# Shaping an antibody interface against Entamoeba ribosomal protein L30

The target is the putative L30 protein of the Entamoeba 60S ribosomal subunit. Its site combines a helix, an adjoining loop and strand, and the C-terminal tail. All structures and binding effects described here come from computational prediction, not laboratory measurement.

Target: MSSTKQAKKTQEGVNSKLALVTKSGKYVLGTKATLKTIRDGKSKLVIISSNCPPLERAKIEYYAVLAKVQVVHYAGSNVDLGTACGRYFAVSVLSIIDGGDSDILKASE

Starting antibody Fv: VH: EVQLQQSGAELVRAGSSVKMSCKASGYIFEWYYMNWVKQRPGQGLEWIGYIYPGNGETKYNEKFKGKTTLTVDKSSSTAYMQLRSLTSEDSAVYFCARALRTELFNFLDYWGQGTTLTVSS VL: DIQMTQTTSSLSASLGDRVTISCRASQDISKKLNWYQQKPDGTVKLLIYYTALLDSGVPSRFSGSGSGTDYSLTISNLEQEDIATYFCQQGGSYPFTFGGGTKLEIK

Modelled complex:
């Protein structure tokens, strides 16, 4: 399986899990809100789009790494990520506080 | 709960190849970088490289390029390292170790127990 | 490659002592310095990341400090379980590199 095909398959799985988070969980969108959840110890997972501006990506990753918050690099663009969250606008970064009914925060067996 | 279980000790002849495994559990395998580290007897530690199971991306220490191939099997949450054209300099303990990040800042927060490789001439 | 130097390869101390292990980088690593403990049975664990941040479950008698090229690990109130070899590692630039290790023995 090529790297591009693997990325697409993984993105499709993440999209369905994100849809469930938006319906039953708690999350925030955007850089400022995400950083606040990291600082406050509320963030369980951060997702960053493939085209997140490099300086914003670096800032999020830096604070997430020091807080030991996992960061997932979403294969799709910020438009794709926004769509996965059910929004009509681009989303470059988001933070999941509570996965709800989604297994997005659960380890694969 | 995070566990990295490595395959057993290997005794192999010089010139051959070996493939060792690292089975991960207790976390989302695709989301963390799997690193490999070499330790020769009585020596320090050398970073070999990583593989990111999420997309298959690899990065190798130049010293180990051509010697080493890193692969993963996502369905079994297992990382593999193949070493080829073995010499006595390859005799060492090899660790797998997990990292949250690599590009910005790498730290290896969980380690496997190590696999001892002995290369006989 | 960034060379990481631990000039003391072996160190002997008594229970209850304060011990400091030094680590020097060949260039500025911007505090991207980690410390690992390898027990006599060969097992390795992370102690400290980013110069001074203790990993989960690490006793508070371990602390780290430094900046630029000079870093140190301090163990206060030394205990029997601290018998190990301690490695520093820079995690900022490829290839990630380790110090040669400092073996701590208790008299």
């Amino acid at each position: 399986m090529s790297s591009t095909k693997q990325a697409k398959k993984t993105q499709e799985g993440v999209n369905s899990k994100l849809a469930l988070v938006t319906k039953s969980g708690k999350y925030v969108l955007g850089t400022k809100a995400t950083l606040k959840t990291i600082r406050d110890g509320k963030s369980k997972l951060v997702i960053i789009s493939s085209n997140c501006p490099p300086l914003e990506r670096a800032k999020i990753e830096y604070y997430a790494v020091l807080a030991k918050v996992q960061v997932v690099h979403y294969a799709g663009s910020n438009v794709d990520l926004g769509t996965a969250c059910g929004r009509y606008f681009a989303v470059s970064v988001l933070s999941i506080i509570d996965g709800g009914d989604s297994d997005i925060l659960k380890a694969s067996e | 709960e995070v566990q990295l279980q490595q395959s057993g000790a290997e005794l192999v002849r010089a010139g051959s190849s070996v493939k060792m495994s690292c089975k991960a559990s207790g976390y989302i395998f695709e989301w963390y970088y799997m690193n490999w580290v070499k330790q020769r007897p009585g020596q320090g530690l050398e970073w070999i490289g990583y593989i990111y199971p999420g997309n298959g991306e690899t990065k190798y220490n130049e010293k180990f390029k051509g010697k080493t191939t890193l692969t993963v099997d996502k369905s079994s949450s297992t990382a593999y390292m193949q070493l080829r054209s073995l010499t006595s300099e390859d005799s060492a303990v090899y660790f797998c170790a997990r990292a949250l990040r690599t590009e910005l800042f790498n730290f290896l927060d969980y380690w496997g127990q190590g696999t001892t490789l002995t290369v006989s001439s | 490659d960034i060379q990481m130097t631990q000039t003391t390869s072996s160190l002997s101390a008594s229970l209850g002592d304060r011990v400091t292990i030094s680590c020097r980088a060949s260039q500025d690593i911007s505090k991207k310095l980690n410390w690992y403990q390898q027990k006599p049975d060969g097992t390795v664990k992370l102690l400290i990341y980013y110069t001074a941040l203790l990993d989960s479950g690490v006793p508070s008698r371990f602390s780290g400090s430094g900046s630029g090229t000079d870093y140190s690990l301090t163990i206060s109130n030394l205990e029997q379980e601290d018998i190990a070899t301690y490695f520093c590692q820079q995690g900022g630039s490829y290839p990630f590199t380790f110090g040669g290790g400092t073996k701590l023995e208790i008299k």

Numbering is sequential along each chain, and binder residues are labelled heavy or light. The starting design is the first lead, and each mutant is built from the current lead.

## 1. Heavy Y32Q

Heavy Y32, in CDR-H1, rests against target Q70. Once it becomes glutamine, the binder is predicted to grip far more loosely than the current lead. No reliable pose emerges, perhaps because a flexible amide cannot replace the flat support of a ring.

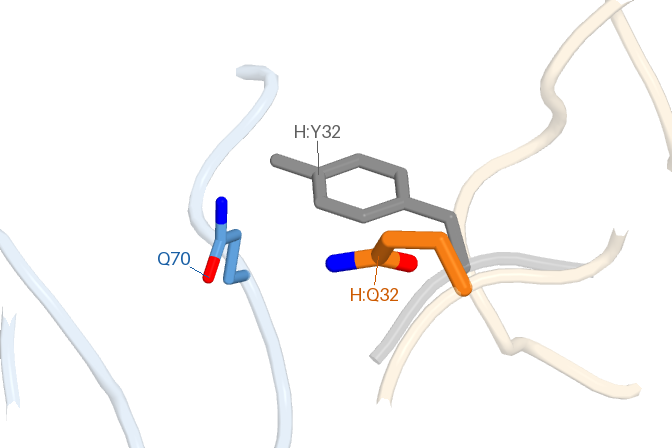
Heavy Y32Q beside target Q70, with the old side chain gray, the new one orange and target residues blue. Throughout, dashed lines are the polar contacts of just the one model drawn; the text goes by what most predictions agree on, which may be fewer bonds.

## 2. Heavy N55L

Heavy N55, in CDR-H2, has no consistent target contact. The prediction for leucine here is reduced binding. The pose becomes uncertain, which the original contacts do not explain.

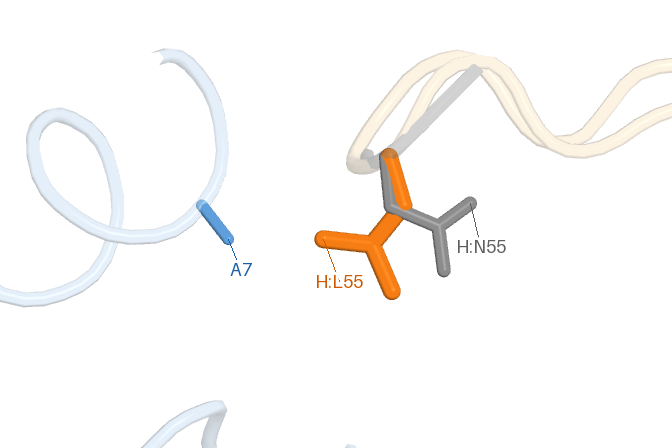
Heavy N55L near target A7, overlaid on the earlier pose.

## 3. Heavy I28L and E103Q, light Y49T and Y50M

Heavy I28 lies against target K106 and A107, while heavy E103 has no stable partner. Light Y49 hydrogen-bonds to the target L66 backbone and touches K68; light Y50 hydrogen-bonds to target Y62 and covers Y62 and L66.

Following these mutations, the modelled complex shows severely impaired binding and no dependable pose. Losing both tyrosines is a plausible cause, although no mutation is isolated.

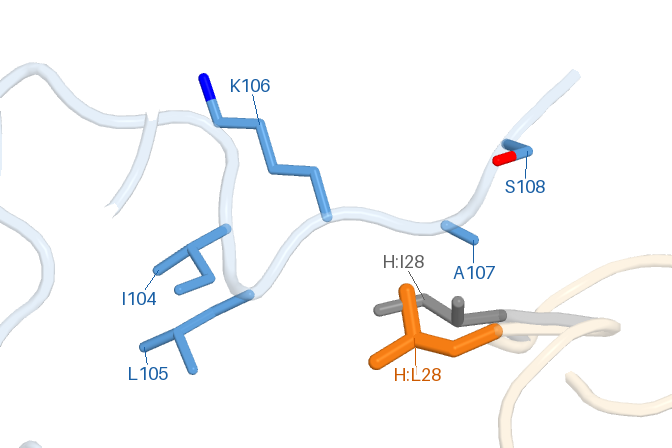
Heavy I28L beside target I104 to S108, overlaid on the earlier pose.

## 4. Heavy G54N and L100Y, light L53P and D55E

Heavy G54 makes no lasting contact, and heavy L100 meets target V65, K68 and Q70. Light L53 touches target L66, and light D55 forms a salt bridge with target K68.

For this mutant, predicted binding is much lower, and its placement is unresolved. Tyrosine might crowd the target loop, or proline might distort CDR-L2.

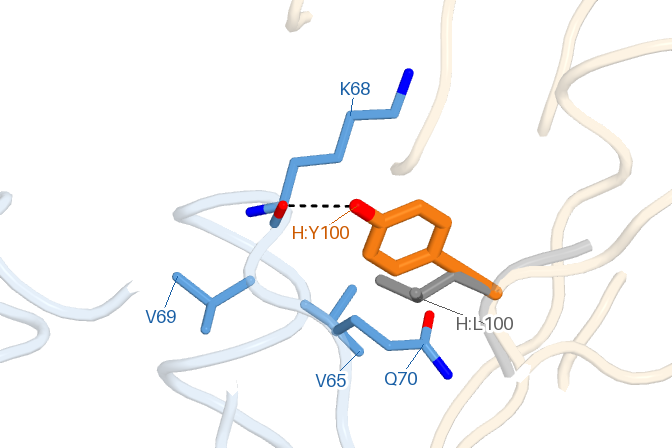
Heavy L100Y with target V65, K68, V69 and Q70.

## 5. Heavy G26H, Y27R and F107H, light D55G

Heavy G26 grazes target A107, heavy Y27 brushes A107 and S108, and heavy F107 just reaches V65. Light D55 pairs with target K68.

The computed outcome is a strongly destabilized complex with no trustworthy pose. Glycine cannot form the salt bridge, and the replaced aromatics may have supported the binder's own loops.

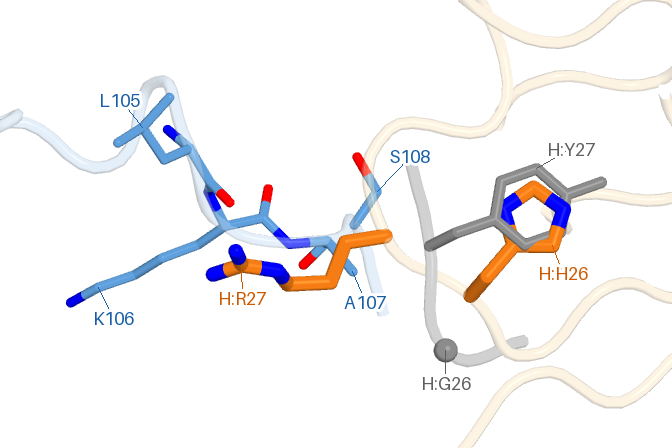
Heavy Y27R and G26H beside target L105 to S108, overlaid on the earlier pose.

## 6. Heavy Y27D, I28L and L100V, light L53P

Heavy Y27 and I28 lie along the target tail, heavy L100 contacts target V65, K68 and Q70, and light L53 meets target L66. Once all four change, the binder is expected to hold more loosely than the current lead.

Its position is again uncertain. Heavy I28L and light L53P each recur from an unfavorable mutant, but neither is tested alone.

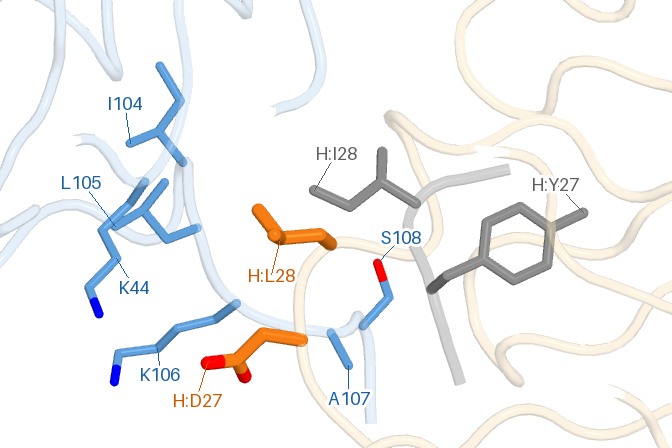
Heavy I28L and Y27D with target K44 and I104 to S108.

## 7. Heavy W31I

Heavy W31 nestles against target L45, Q70, V72 and I104, with a backbone hydrogen bond to Q70. The prediction for isoleucine is essentially no effect on binding, and the lead stays.

Isoleucine retains the bond and the packing on target Q70 and V72. Heavy Y27 gains a backbone bond to target S108, possibly offsetting the smaller hydrophobic footprint.

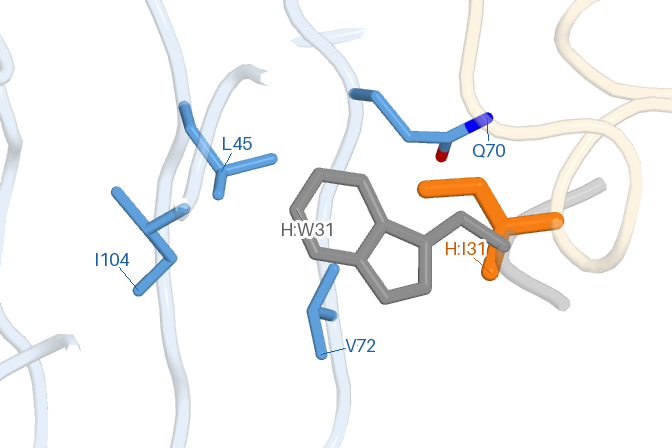
Heavy W31I with target L45, Q70, V72 and I104.

## 8. Heavy L104I

Heavy L104, in CDR-H3, sits against E61 and Y62 of the target helix. Following the mutation, the complex shows improved predicted binding, and this mutant becomes the current lead.

Isoleucine contacts only target E61, so added contact does not explain the gain. Branching nearer the backbone may steady the loop.

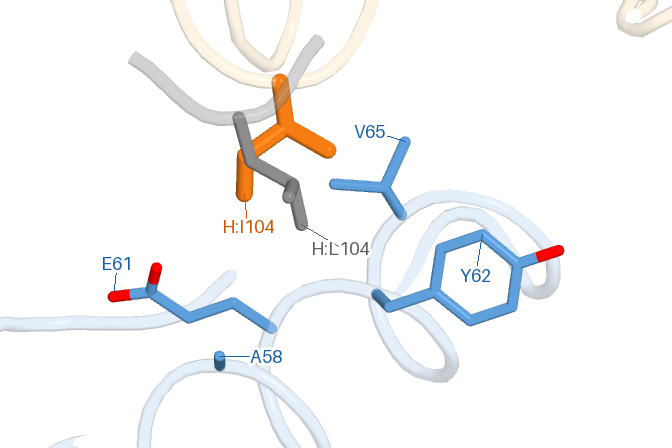
Heavy L104I with target A58, E61, Y62 and V65.

## 9. Heavy I28S, Y32F, L100I and F105L

In the current lead, heavy I28 covers target L105 to A107, and heavy Y32 skims Q70. Heavy L100 meets target K68 and Q70, and heavy F105 meets V65. For this combination, computed binding is higher, and all four mutations are carried forward.

The pose shifts. Heavy S28 hydrogen-bonds to the backbone of target L105 and K106, while the backbone of heavy A24, G26 and Y27 engages target S108. Heavy F32, I100 and L105 pack against target Q70, K68 and V65, respectively. Heavy W31 loses its packing on target Q70, and heavy R101 releases V65 and V71.

A small hydroxyl side chain plausibly suits the tail's exposed backbone, but the credit belongs to the set.

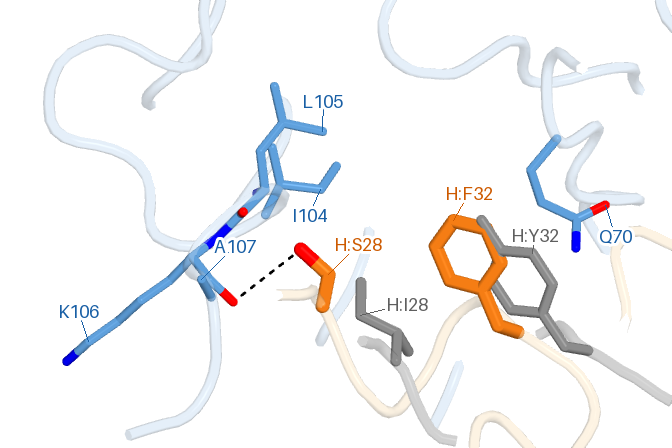
Heavy I28S and Y32F with target Q70 and I104 to A107.

## 10. Heavy G54L

Heavy G54 now makes a backbone hydrogen bond to target T10. Leucine here is predicted to stabilize the complex, and the mutant takes over as lead.

Heavy L54 packs against target T10, probably adding nonpolar contact that glycine cannot offer. Heavy S28 trades its bond to target L105 for one to I104, and the heavy R101 backbone bonds to target Q70. Heavy N55 and I100 lose contacts with target Q6 and K68, respectively.

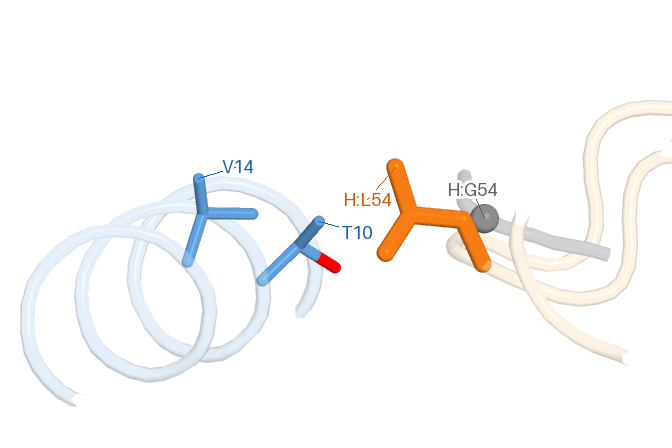
Heavy G54L with target T10 and V14.

## 11. Heavy R101M

Heavy R101 holds target Q70 through a backbone hydrogen bond. Once methionine replaces it, the modelled grip is about as tight as before, so the lead stands.

That bond survives, suggesting the positive charge is dispensable in this pose. Heavy S25 loses its bond to target S108, and heavy E103 its contact with H73, without evident cost.

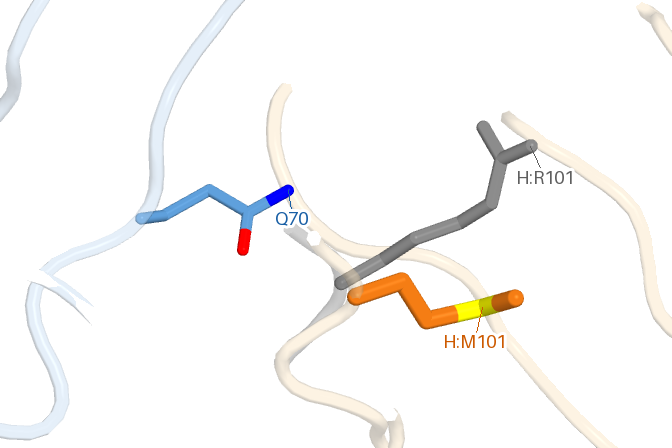
Heavy R101M beside target Q70.

## 12. Light S56G

Light S56, in CDR-L2, only brushes target K68. The prediction for glycine is no appreciable change in binding, and serine is retained. The contact fades, and was presumably too marginal to matter.

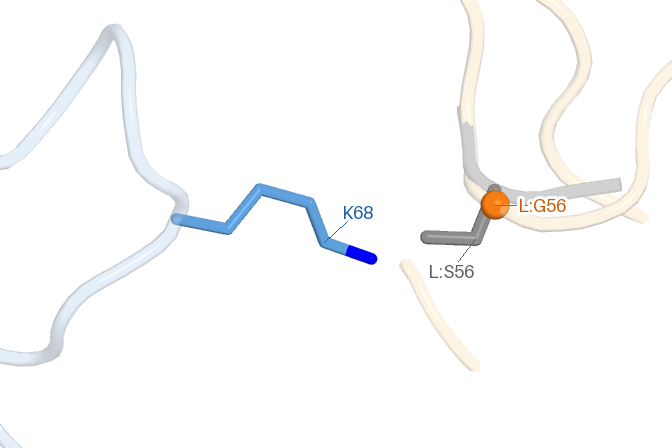
Light S56G near target K68.

## 13. Heavy W31F, F32Y, L54G and E103D

Heavy W31 now packs against target V14, L45, V72 and I104, and hydrogen-bonds to Q70 and the I104 backbone. Heavy F32 meets target Q70, and heavy L54 meets T10. Heavy E103 touches target R57, E61 and H73, forming a salt bridge with R57 and a backbone bond to the like-charged E61.

Following these mutations, the complex shows greatly impaired predicted binding. Heavy F31 keeps its packing but loses the bond to target I104, and heavy Y32 still meets Q70. Heavy G54 scarcely reaches target T10, while the shorter heavy D103 keeps the salt bridge but misses H73. The bonds along the tail also rearrange. Undoing the favorable G54L probably contributes, though the effects cannot be separated.

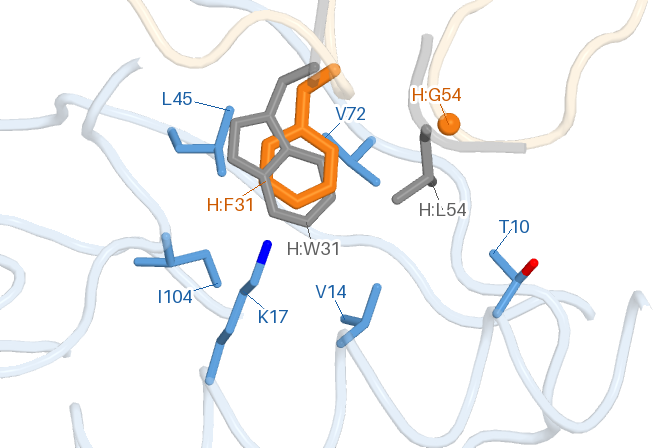
Heavy W31F and L54G with target T10, V14, K17, L45, V72 and I104.

## 14. Light L53I

Light L53 leans on target L66. For isoleucine, predicted binding is steady, and the lead is unchanged. The similarly sized hydrophobe preserves the contact, which likely explains the tolerance. Heavy D109 gains a salt bridge with target K68, without clear benefit.

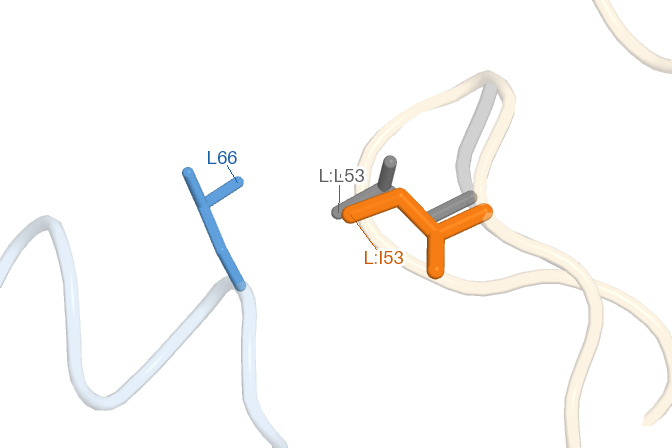
Light L53I beside target L66.

## 15. Heavy N55W, I104E and D109S, light Y50L

Heavy N55 touches target T10, heavy I104 now contacts E61 and Y62, and heavy D109 grazes K68. Light Y50 spans target Y62, V65 and L66.

The computed outcome is marked destabilization, without a credible pose. Heavy E104 could repel target E61, although the bulky tryptophan or lost tyrosine may also be responsible.

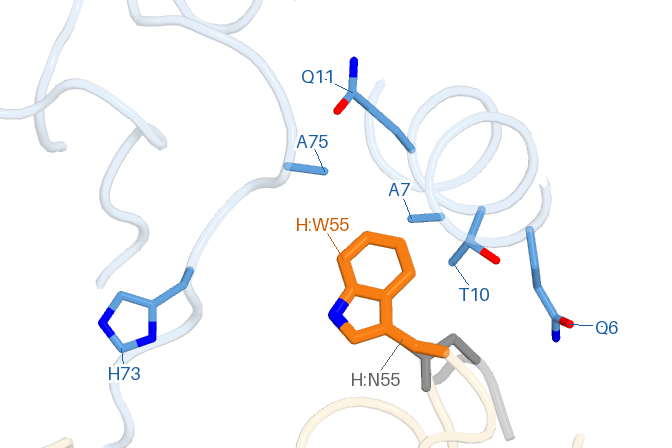
Heavy N55W with target Q6, A7, T10, Q11, H73 and A75.

## 16. Heavy T102S and I104N, light Y49H and Y50L

Heavy T102 contacts target V65, and heavy I104 contacts E61 and Y62. Light Y49 engages target K68 and the L66 backbone, while light Y50 covers Y62, V65 and L66. Once these change, the binder is predicted to grip far less tightly than the current lead.

Heavy N104 has no stable contact, and the other replacements only skim the helix. Heavy R101 loses its bond to target Q70, and heavy D109 gains a salt bridge with K68. Smaller or more polar side chains apparently leave the helix's hydrophobic face poorly covered.

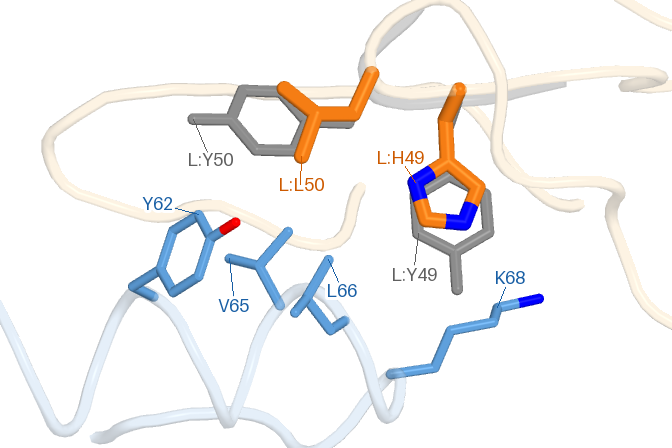
Light Y49H and Y50L with target Y62, V65, L66 and K68.

## 17. Heavy F32L, L54V, E103Y and I104L

Heavy F32 meets target Q70, and heavy L54 meets T10. Heavy E103 bridges to target R57 beside E61 and H73, and heavy I104 rests on E61 and Y62.

The prediction is sharply reduced binding, with no settled pose. The mutant sacrifices a ring and a salt bridge, shortens the side chain facing target T10 and reverses the favorable L104I. Any of these could contribute.

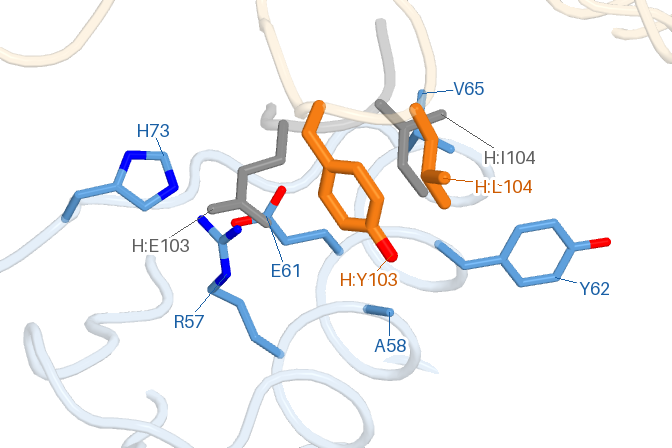
Heavy E103Y and I104L with target R57, A58, E61, Y62, V65 and H73.

## The resulting design

Mutant 10 is the best overall, carrying heavy I28S, Y32F, G54L, L100I, L104I and F105L. Its predicted binding is far better than that of the starting design, with moderate confidence in the interface.

Final sequence: VH: EVQLQQSGAELVRAGSSVKMSCKASGYSFEWFYMNWVKQRPGQGLEWIGYIYPLNGETKYNEKFKGKTTLTVDKSSSTAYMQLRSLTSEDSAVYFCARAIRTEILNFLDYWGQGTTLTVSS VL: DIQMTQTTSSLSASLGDRVTISCRASQDISKKLNWYQQKPDGTVKLLIYYTALLDSGVPSRFSGSGSGTDYSLTISNLEQEDIATYFCQQGGSYPFTFGGGTKLEIK

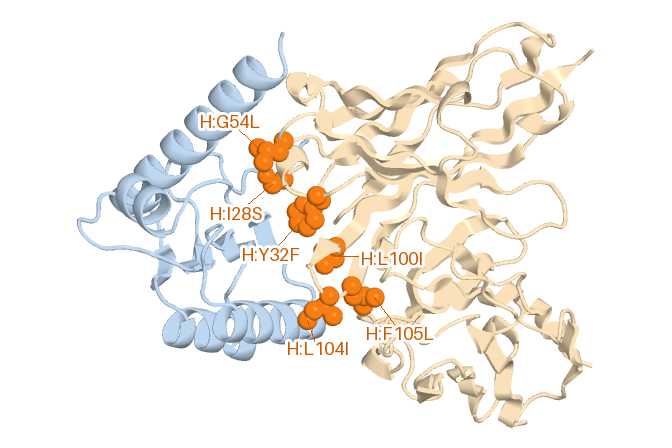
The final complex, with the target pale blue, the binder pale orange and side chains differing from the start as orange spheres.

## What this target wants

The predictions favor hydrophobic cover over target Y62, V65 and L66, supplied by heavy T102, I104 and L105 and light Y49, Y50 and L53. They also favor leucine at heavy 54 against target T10 and a ring at heavy 32 against Q70. Isoleucine at heavy 104 and leucine at heavy 54 are the gains shown by single mutations.

The target tail is held largely by hydrogen bonds from the backbone of heavy 24 to 27 and the serine at heavy 28. Heavy W31 fills the neighboring hydrophobic patch, although isoleucine is tolerated in the starting pose. Heavy E30, heavy E103 and light D55 provide acidic partners for target K17, R57 and K68, respectively, but their individual value is untested.

Heavy R101M, light L53I and light S56G appear neutral. The predictions argue against heavy Y32Q and N55L and, on the weaker evidence of combined mutations, against polar residues at heavy 104, proline at light 53 and replacing the tyrosines at light 49 and 50.